Designing a nanobody against a predicted transcriptional regulator

The target is a predicted transcriptional regulator from Eubacteriales.

Target sequence: MNFDSKIPIYLQLHNHFQKLILSGELAPGMPIPSFRKIASEAQVNTNTVQRAMISLVHEGLVGKETGKGYSVIKDQEKIMYRRQELVQYTTKQFLHAMKALGYDRQQIIEVVFQYSNDNSDYGFENRIPTKGKLAER

Starting nanobody, numbered sequentially along the chain: EVQLQASGGGLVQPGGSLRLSCAASGISFALISMSWYRQAPGKQREVVATITMFGNTDYQDSVEGRFTISRDMAKNTVYLQMNSLKPEDTAVYFCNAISPFAGDKQYWGQGTQVTVSS

In silico complex, binder last:
């Protein structure tokens, strides 16, 4: 993993596992590999992995089983609720950023529709041929 | 079902280059570590290069500096760029995936032949 030097490594590991859990790639109840295994794979020390897992426990996405390691929580409704909270937060941050750039509600909806759809029927790529206009020589 | 399909082998002269590809389906690259193995006639299968689920790489001493393992997450494909090929590199090359999240379960691709001779 190429870590961003501007962000604490444990937080980047936290965010990596958070995304796997909330996307469903790590299923409810799935065991987390040993801290030593993760540390070896990511080329970090085991204390950094432990700190990331503790933060996931505090978020409520990972549980510690007695006599065993860590696992994704079994409560799928709690996972889905946390995902919804993150979607709402991320959406608010996106809307704030777009409004700061001068976009109104309808303009924001149109941009999201065009970029999320990547629909060639709109001719979007044909009408903004940046590489075609500047690079064609 | 998890499938790994290796390709890109062939016949090449000493000093030449080849690029092997291994396309994966049925499993997320975020959950697996990928390796290239090779097996020469009469020899045991040996690991050549590994790329972990976090993108860190490791190489067998005899190929370090000549071979490069990489992956394209969007295409779900791992590559082995083989430069400065030697007759000793002649082998069947296999791609392998290991999932630490599934108790180190392994998946194997079919082999692709690499032959280095004049």
């Amino acid at each position: 993993m190429n870590f961003d030097s501007k962000i604490p490594i444990y937080l980047q590991l936290h965010n990596h596992f958070q995304k796997l859990i909330l996307s469903g790639e790590l299923a409810p109840g799935m065991p987390i590999p040993s801290f030593r295994k993760i540390a070896s794979e990511a080329q970090v020390n085991t204390n950094t992995v432990q700190r990331a897992m503790i933060s996931l426990v505090h978020e409520g996405l990972v549980g510690k089983e007695t006599g065993k390691g860590y696992s994704v929580i079994k409560d799928q409704e709690k996972i889905m609720y946390r995902r919804q909270e993150l979607v709402q937060y991320t959406t608010k941050q996106f809307l704030h950023a777009m409004k700061a750039l001068g976009y109104d509600r309808q303009q924001i909806i149109e941009v999201v529709f065009q970029y999320s759809n990547d629909n060639s029927d709109y001719g979007f790529e044909n009408r903004i041929p940046t590489k075609g206009k500047l690079a064609e020589r | 079902e998890v499938q790994l399909q290796a390709s890109g082998g062939g016949l090449v002269q000493p000093g030449g280059s080849l690029r092997l590809s291994c396309a994966a389906s049925g499993i997320s690259f975020a959950l697996i570590s990928m390796s290239w193995y090779r097996q020469a006639p009469g020899k045991q299968r040996e690991v050549v290069a590994t790329i972990t689920m976090f993108g860190n790489t490791d190489y067998q001493d005899s190929v370090e500096g000549r071979f490069t393992i990489s992956r394209d997450m969007a295409k779900n494909t791992v590559y082995l760029q083989m430069n400065s090929l030697k007759p000793e590199d002649t082998a069947v090359y296999f791609c392998n995936a290991i999932s630490p999240f599934a108790g180190d379960k392994q998946y194997w691709g079919q082999g692709t032949q690499v032959t280095v001779s004049s």

Every structure and outcome here comes from computational prediction, and none has been measured in a laboratory.

Problem: In the starting nanobody, Leu31 in CDR1 rests against target Leu20 and Leu26, and Pro100 in CDR3 against target Pro33 and Lys37. What follows from the substitutions Leu31Phe and Pro100Phe?

Solution: Predicted binding is much weaker, and the candidate has no reliable placement on the target. One or both rings may be too bulky. The starting design remains the template, the best design so far, on which each candidate is built.

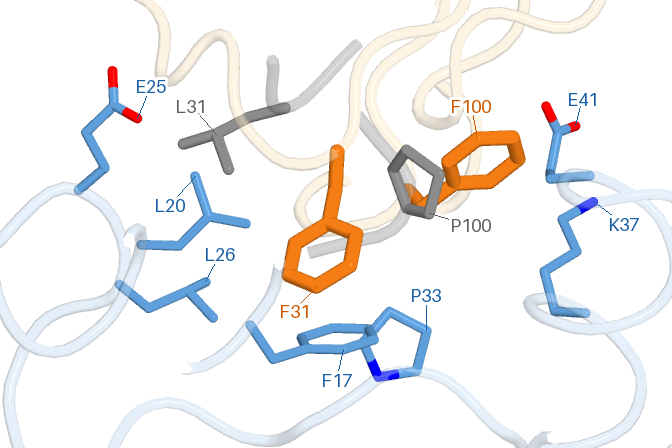
Leu31Phe and Pro100Phe near target Leu20, Leu26, Pro33 and Lys37, with old side chains gray, new ones orange and target residues blue. Dashes in these pictures mark polar contacts in a single prediction; the text follows the consensus of the predictions, so the two can differ.

Problem: In CDR2, Phe54 contacts target Met1, Leu13, His16, Phe17, Ile38, Glu41 and Ala42, and shares a backbone hydrogen bond with Met1, which binder Gly55 only grazes. How do Phe54Met and Gly55Ser fare?

Solution: The pair is predicted to be highly deleterious. No dependable complex emerges, perhaps because flexible methionine cannot fill this largely hydrophobic pocket as a ring does.

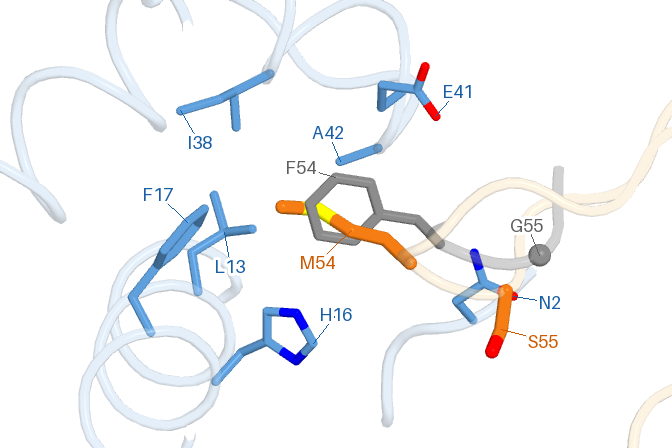
Phe54Met and Gly55Ser with target Leu13, His16, Phe17 and Ile38.

Problem: Binder Asn56 hydrogen-bonds to the backbone of target Met1, Glu41 and Ala42, and Thr57 brushes target Gln43. In CDR3, Phe101 covers target Phe17, Leu26, Met30 and Pro33. What do Asn56His, Thr57Val and Phe101Ser do?

Solution: This candidate ranks far below the template, and its position is uncertain. Small, polar serine probably leaves a hydrophobic patch uncovered, although the other substitutions may contribute.

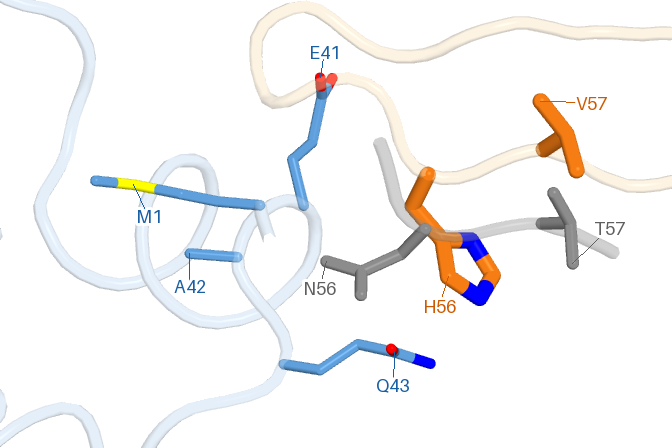
Asn56His, Thr57Val and Phe101Ser, shown with target Met1, Glu41, Ala42 and Gln43.

Problem: Phe54Thr replaces the binder's pocket-filling ring, while Asn56Ile replaces the amide that bonds to the target backbone beside Gln43. What is the effect?

Solution: The nanobody is predicted to bind far more weakly, with no settled orientation. Threonine is plausibly too small for the pocket, but its effect cannot be separated from isoleucine's.

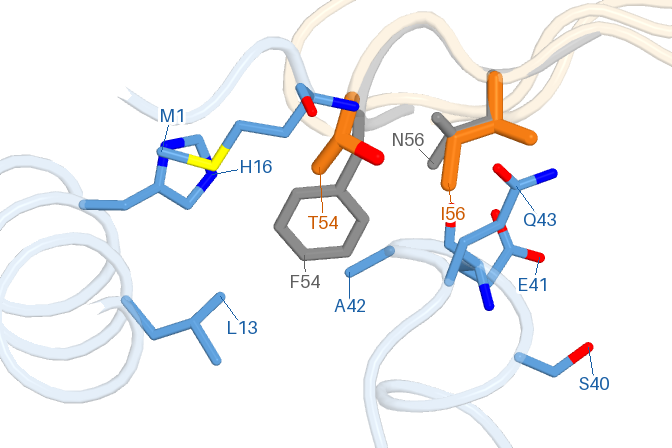
Phe54Thr and Asn56Ile overlaid on the template's pose, near target Leu13, His16 and Gln43.

Problem: Binder Ser28 in CDR1 hydrogen-bonds to target Glu25, Asp58 in CDR2 has no steady partner, and Pro100 meets target Pro33 and Lys37. How do Ser28Ile, Asp58Lys and Pro100Ile compare?

Solution: Together they are predicted to be highly beneficial, and all three enter the template. Ile28 lies against target Glu25, Lys58 skims target Gln43, and Ile100 adds target Ile38 and Glu41 to proline's contacts, while binder Met53 loses its packing against Glu41. Broader coverage by Ile100 may help, but no single substitution can take the credit.

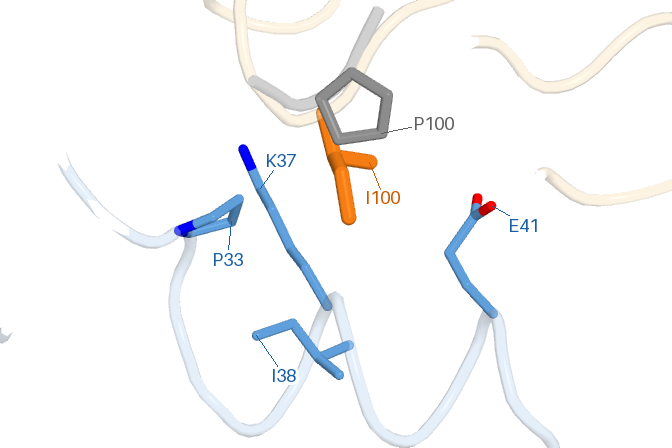
Pro100Ile with target Pro33, Lys37, Ile38 and Glu41.

Problem: In this template, Phe54 still occupies its pocket and Phe101 leans on target Leu26 and Pro33. What happens with Phe54Met and Phe101Pro?

Solution: Predicted binding becomes much weaker, and no clear arrangement is found. Removing both rings probably strips away important packing, and proline may also distort CDR3.

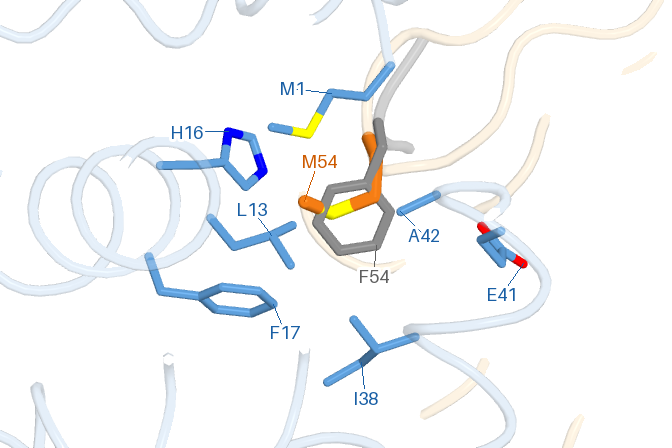
Phe54Met among target Leu13, His16, Phe17 and Ile38.

Problem: Binder Leu31 touches target Leu20 and Leu26, and Asp104 in CDR3 forms a salt bridge with target Lys37. Where does a candidate with Leu31Ile and Asp104Tyr rank?

Solution: It ranks lower than the template. Ile31 retains only Leu20, and Tyr104 lies against Lys37 without pairing with its charge. Either the lost Leu26 contact or the lost salt bridge could account for the decline.

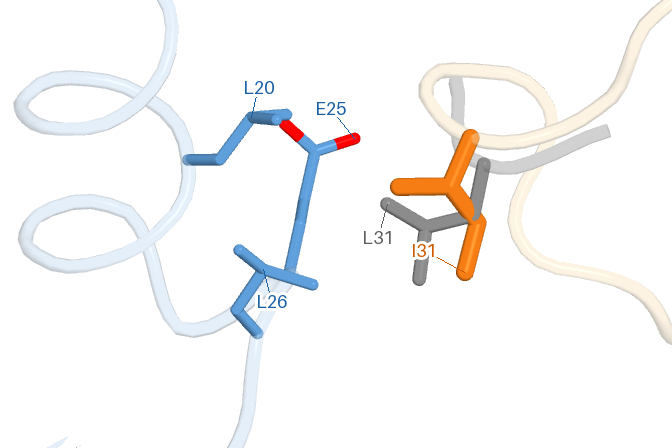
Leu31Ile beside target Leu20, Glu25 and Leu26.

Problem: Binder Ser33 in CDR1 hydrogen-bonds to target Glu41, Phe54 sits in the pocket, and Thr57 lightly touches target Gln43. What comes of Ser33Ile, Phe54Pro and Thr57Phe?

Solution: The set is predicted to be very harmful, leaving no trustworthy complex. Isoleucine lacks serine's hydroxyl, and proline has neither an aromatic ring nor a backbone NH, so hydrogen bonding and packing may both suffer.

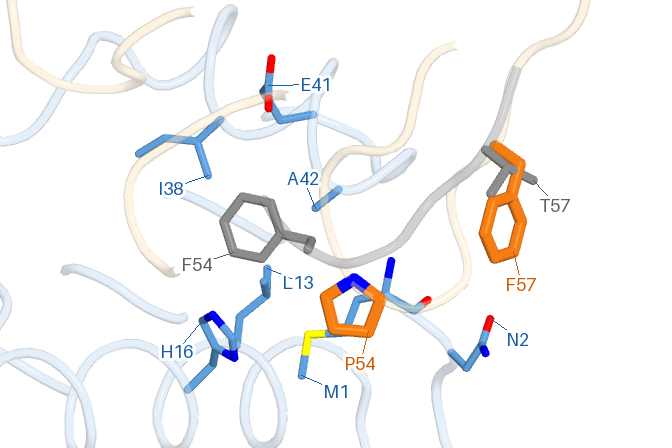
Phe54Pro and Thr57Phe superimposed on the template's pose, with target Met1, His16 and Glu41.

Problem: Thr52 in CDR2 touches target Glu41 and hydrogen-bonds to its backbone, while binder Ile100 and Phe101 both meet target Pro33. How do Thr52Ser, Ile100Tyr and Phe101Leu perform?

Solution: This candidate is predicted to bind much more weakly and cannot be placed reliably. Tyrosine may crowd the target helix around Lys37, while the two smaller side chains may give up packing.

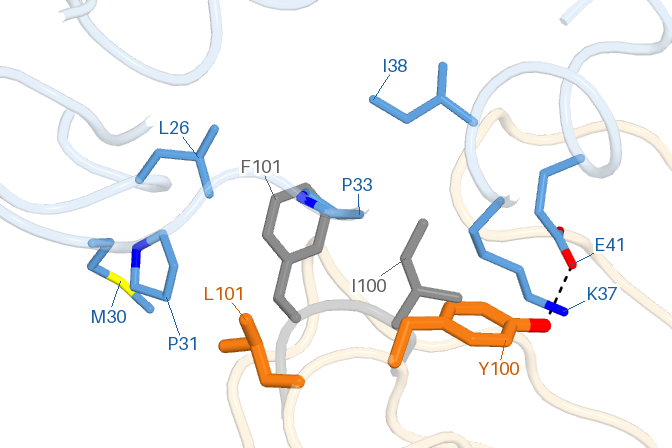
Ile100Tyr and Phe101Leu near target Leu26, Pro33 and Lys37.

Problem: Binder Thr52 and Asn56 both hydrogen-bond to the target backbone, and Phe101 contacts target Leu26 and Pro33. What do Thr52His, Asn56Leu and Phe101Trp bring?

Solution: Predicted binding is weaker. Trp101 adds target Phe17, Met30 and a hydrogen bond to the backbone of target Pro31, and His52 hydrogen-bonds to Glu41. However, Leu56 keeps only target Gln43, and Phe54 loses its packing against target Met1. Looser CDR2 packing may outweigh whatever the larger ring offers.

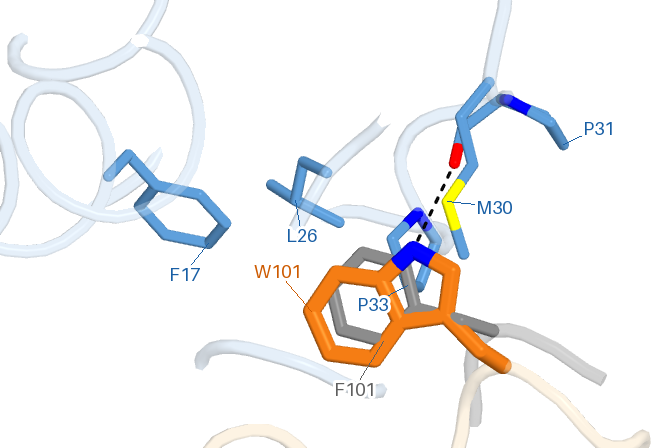
Phe101Trp with target Phe17, Leu26, Met30, Pro31 and Pro33.

Problem: In CDR1, Ala30 grazes target Leu20 and Glu25, and Leu31 meets target Leu20 and Leu26. Binder Asn56, besides its hydrogen bonds, nestles against target Met1, Ala42 and Gln43. What about Ala30Glu, Leu31Ile and Asn56Ser?

Solution: The combination is predicted to be strongly deleterious. Glu30 presses against Leu20 and Glu25, bringing two negative charges together, while Ile31 keeps only Leu20 and Ser56 only Gln43. Repulsion and reduced packing are both plausible causes.

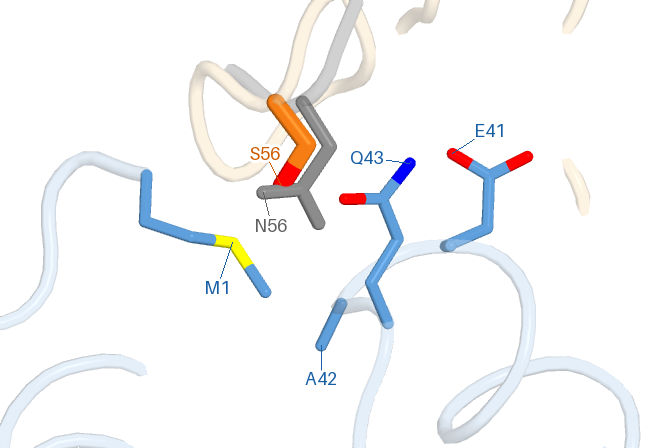
Asn56Ser beside target Met1, Glu41, Ala42 and Gln43.

Problem: Binder Met53 makes glancing contact with target His16, Leu20 and Glu41, and Ile100 spans target Pro33, Lys37, Ile38 and Glu41. How do Met53Asn and Ile100Val affect the ranking?

Solution: The candidate ranks far lower, with no well-defined complex. Valine has less reach and asparagine is more polar, but the template's contacts do not readily explain so large a drop.

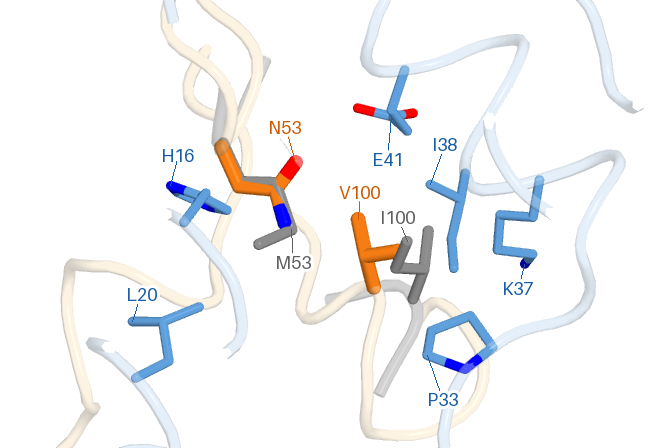
Ile100Val and Met53Asn with target His16, Leu20, Lys37 and Glu41.

Problem: Phe54Asp, Ile100Gln and Phe101Val alter the binder's pocket residue and both CDR3 residues touching target Pro33. What is the result?

Solution: Much weaker binding is predicted, and the nanobody's placement is unresolved. Burying a charge among hydrophobic side chains is probably costly, and CDR3 loses nonpolar surface at the same time.

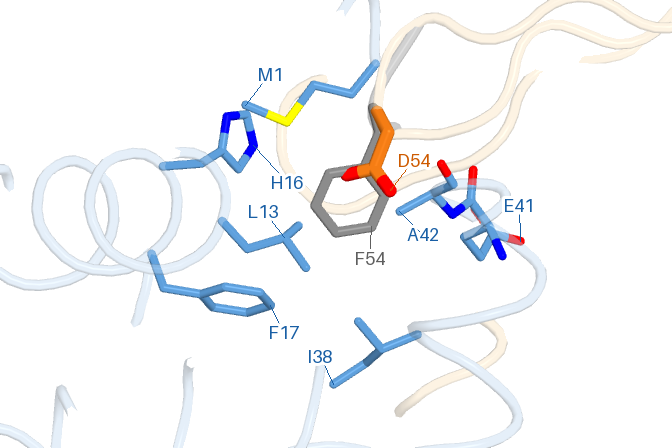
Phe54Asp laid onto the template's pose, among target Leu13, Phe17, Ile38 and Glu41.

Problem: The same binder positions, facing the pocket and target Pro33, now receive Phe54Lys, Ile100Val and Phe101Met. How does this set fare?

Solution: It is predicted to be very harmful and yields no convincing complex. Although target Glu41 is nearby, lysine probably suits the pocket poorly, and the CDR3 substitutions may add to the loss.

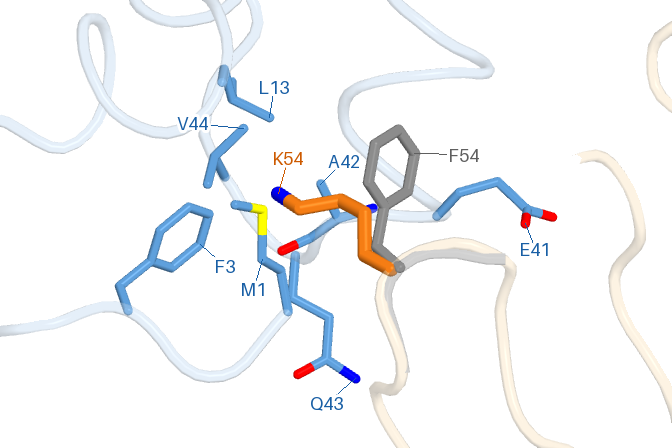
Phe54Lys overlaid on the template's pose, near target Met1, Leu13 and Glu41.

Problem: Binder Leu31 sits against target Leu20 and Leu26, and Gly55 just reaches target Met1. What follows from Leu31Trp and Gly55Glu?

Solution: The candidate ranks well below the template, a large drop, and its orientation is uncertain. Tryptophan may be oversized here, or the CDR2 turn may depend on glycine's flexibility.

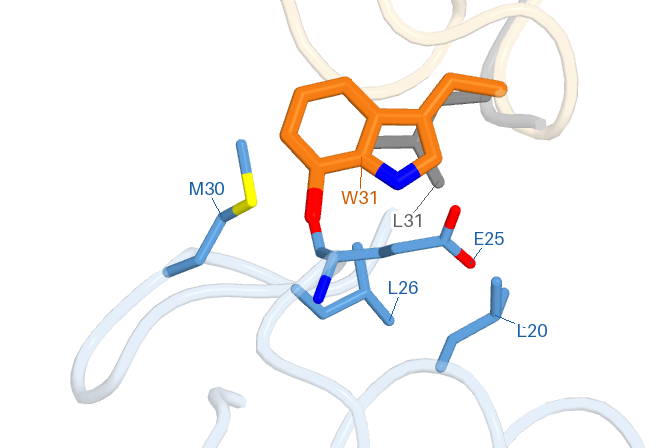
Leu31Trp with target Leu20, Glu25, Leu26 and Met30.

Problem: Binder Ala30 skims target Leu20 and Glu25, while Ile100 covers target Pro33, Lys37, Ile38 and Glu41. What do Ala30Gln and Ile100Leu do?

Solution: Predicted binding is far weaker. Gln30 gains a hydrogen bond to Glu25, but Leu100 loses Pro33 and Ile38. Since leucine and isoleucine are isomers, shape may matter at position 100, though glutamine could share the blame.

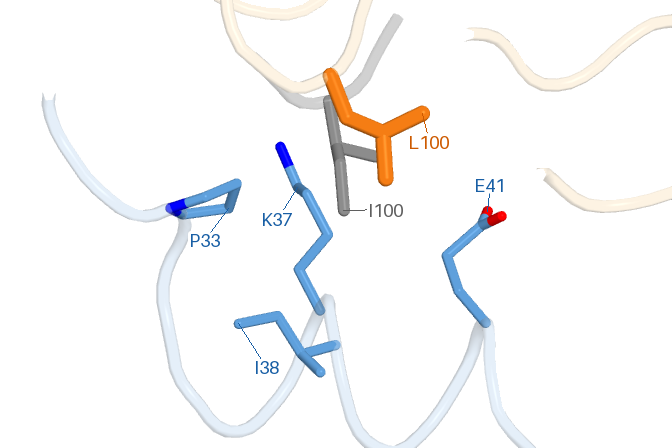
Ile100Leu beside target Pro33, Lys37, Ile38 and Glu41.

Problem: Binder Asn56 hydrogen-bonds to the backbone of target Met1, Glu41 and Ala42, whereas Ser99 in CDR3 has no lasting target contact. How do Asn56Val and Ser99Asn compare?

Solution: This candidate is predicted to bind more tightly, and both substitutions join the template. Val56 gives up the hydrogen bonds but fits against target Ala42 and Gln43. Asn99 finds no steady partner, and Ile100 loses target Ile38. The contacts do not explain the gain, which might reflect valine's compact shape or an indirect effect of Asn99 on CDR3.

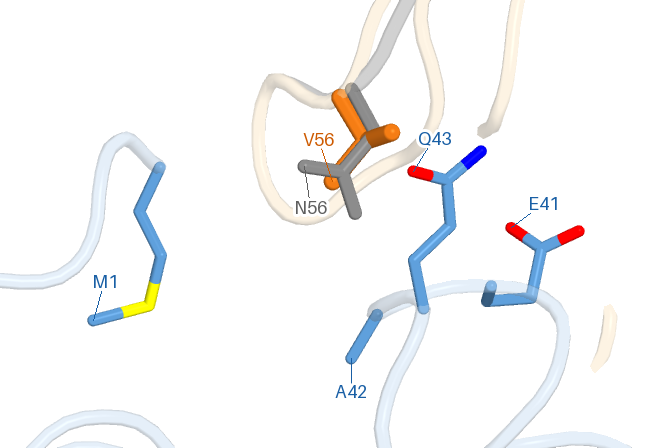
Asn56Val with target Met1, Glu41, Ala42 and Gln43.

Problem: Binder Leu31 contacts target Leu20 and Leu26, Gly55 brushes target Met1, and Val56 meets target Ala42 and Gln43. What happens with Leu31Met, Gly55Ser and Val56Ile?

Solution: They are predicted to be highly deleterious, so the template stands. Met31 adds target Glu25, Ser55 reaches target Asn2, and Ile56 adds target Phe3. These extra contacts leave the decline unexplained, although replacing glycine may strain the CDR2 turn.

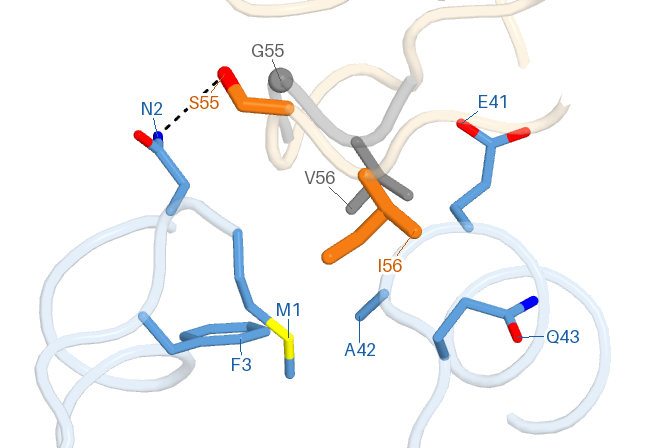
Val56Ile and Gly55Ser near target Asn2, Phe3, Ala42 and Gln43.

The best design overall carries Ser28Ile, Asn56Val, Asp58Lys, Ser99Asn and Pro100Ile. It ranks far higher than the starting nanobody, and its interface is predicted with moderate confidence.

Final sequence: EVQLQASGGGLVQPGGSLRLSCAASGIIFALISMSWYRQAPGKQREVVATITMFGVTKYQDSVEGRFTISRDMAKNTVYLQMNSLKPEDTAVYFCNAINIFAGDKQYWGQGTQVTVSS

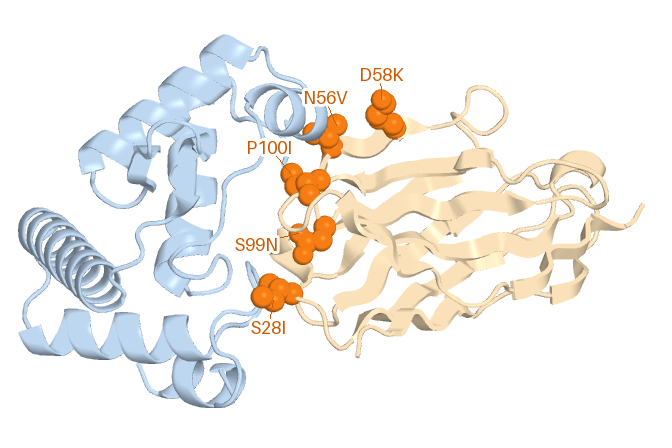
The final complex, with the target pale blue, the binder pale orange and side chains that differ from the start as orange spheres.

Against this target, the predictions favor two aromatic anchors on the binder. Phe54 fills the pocket lined by target Leu13, His16, Phe17, Ile38, Glu41 and Ala42, and Phe101 covers target Phe17, Leu26, Met30 and Pro33. Every candidate replacing either ranks lower, although always with other substitutions present.

Around these anchors, the predictions favor aliphatic side chains of particular shapes: Leu31 against target Leu20 and Leu26, Ile100 against target Pro33, Lys37 and Glu41, Val56 against target Ala42 and Gln43, and Ile28 against target Glu25. The favored design also keeps the hydrogen bonds from binder Ser33 and Thr52 to target Glu41, and the salt bridge from Asp104 to target Lys37.

Because substitutions come in groups, the cautions are tentative. The predictions disfavor small, flexible or charged residues at binder position 54, large rings at 31 or 100, replacement of Gly55, and a negative charge beside target Glu25. They appear to reward fit, since added contacts alone do not ensure a higher rank.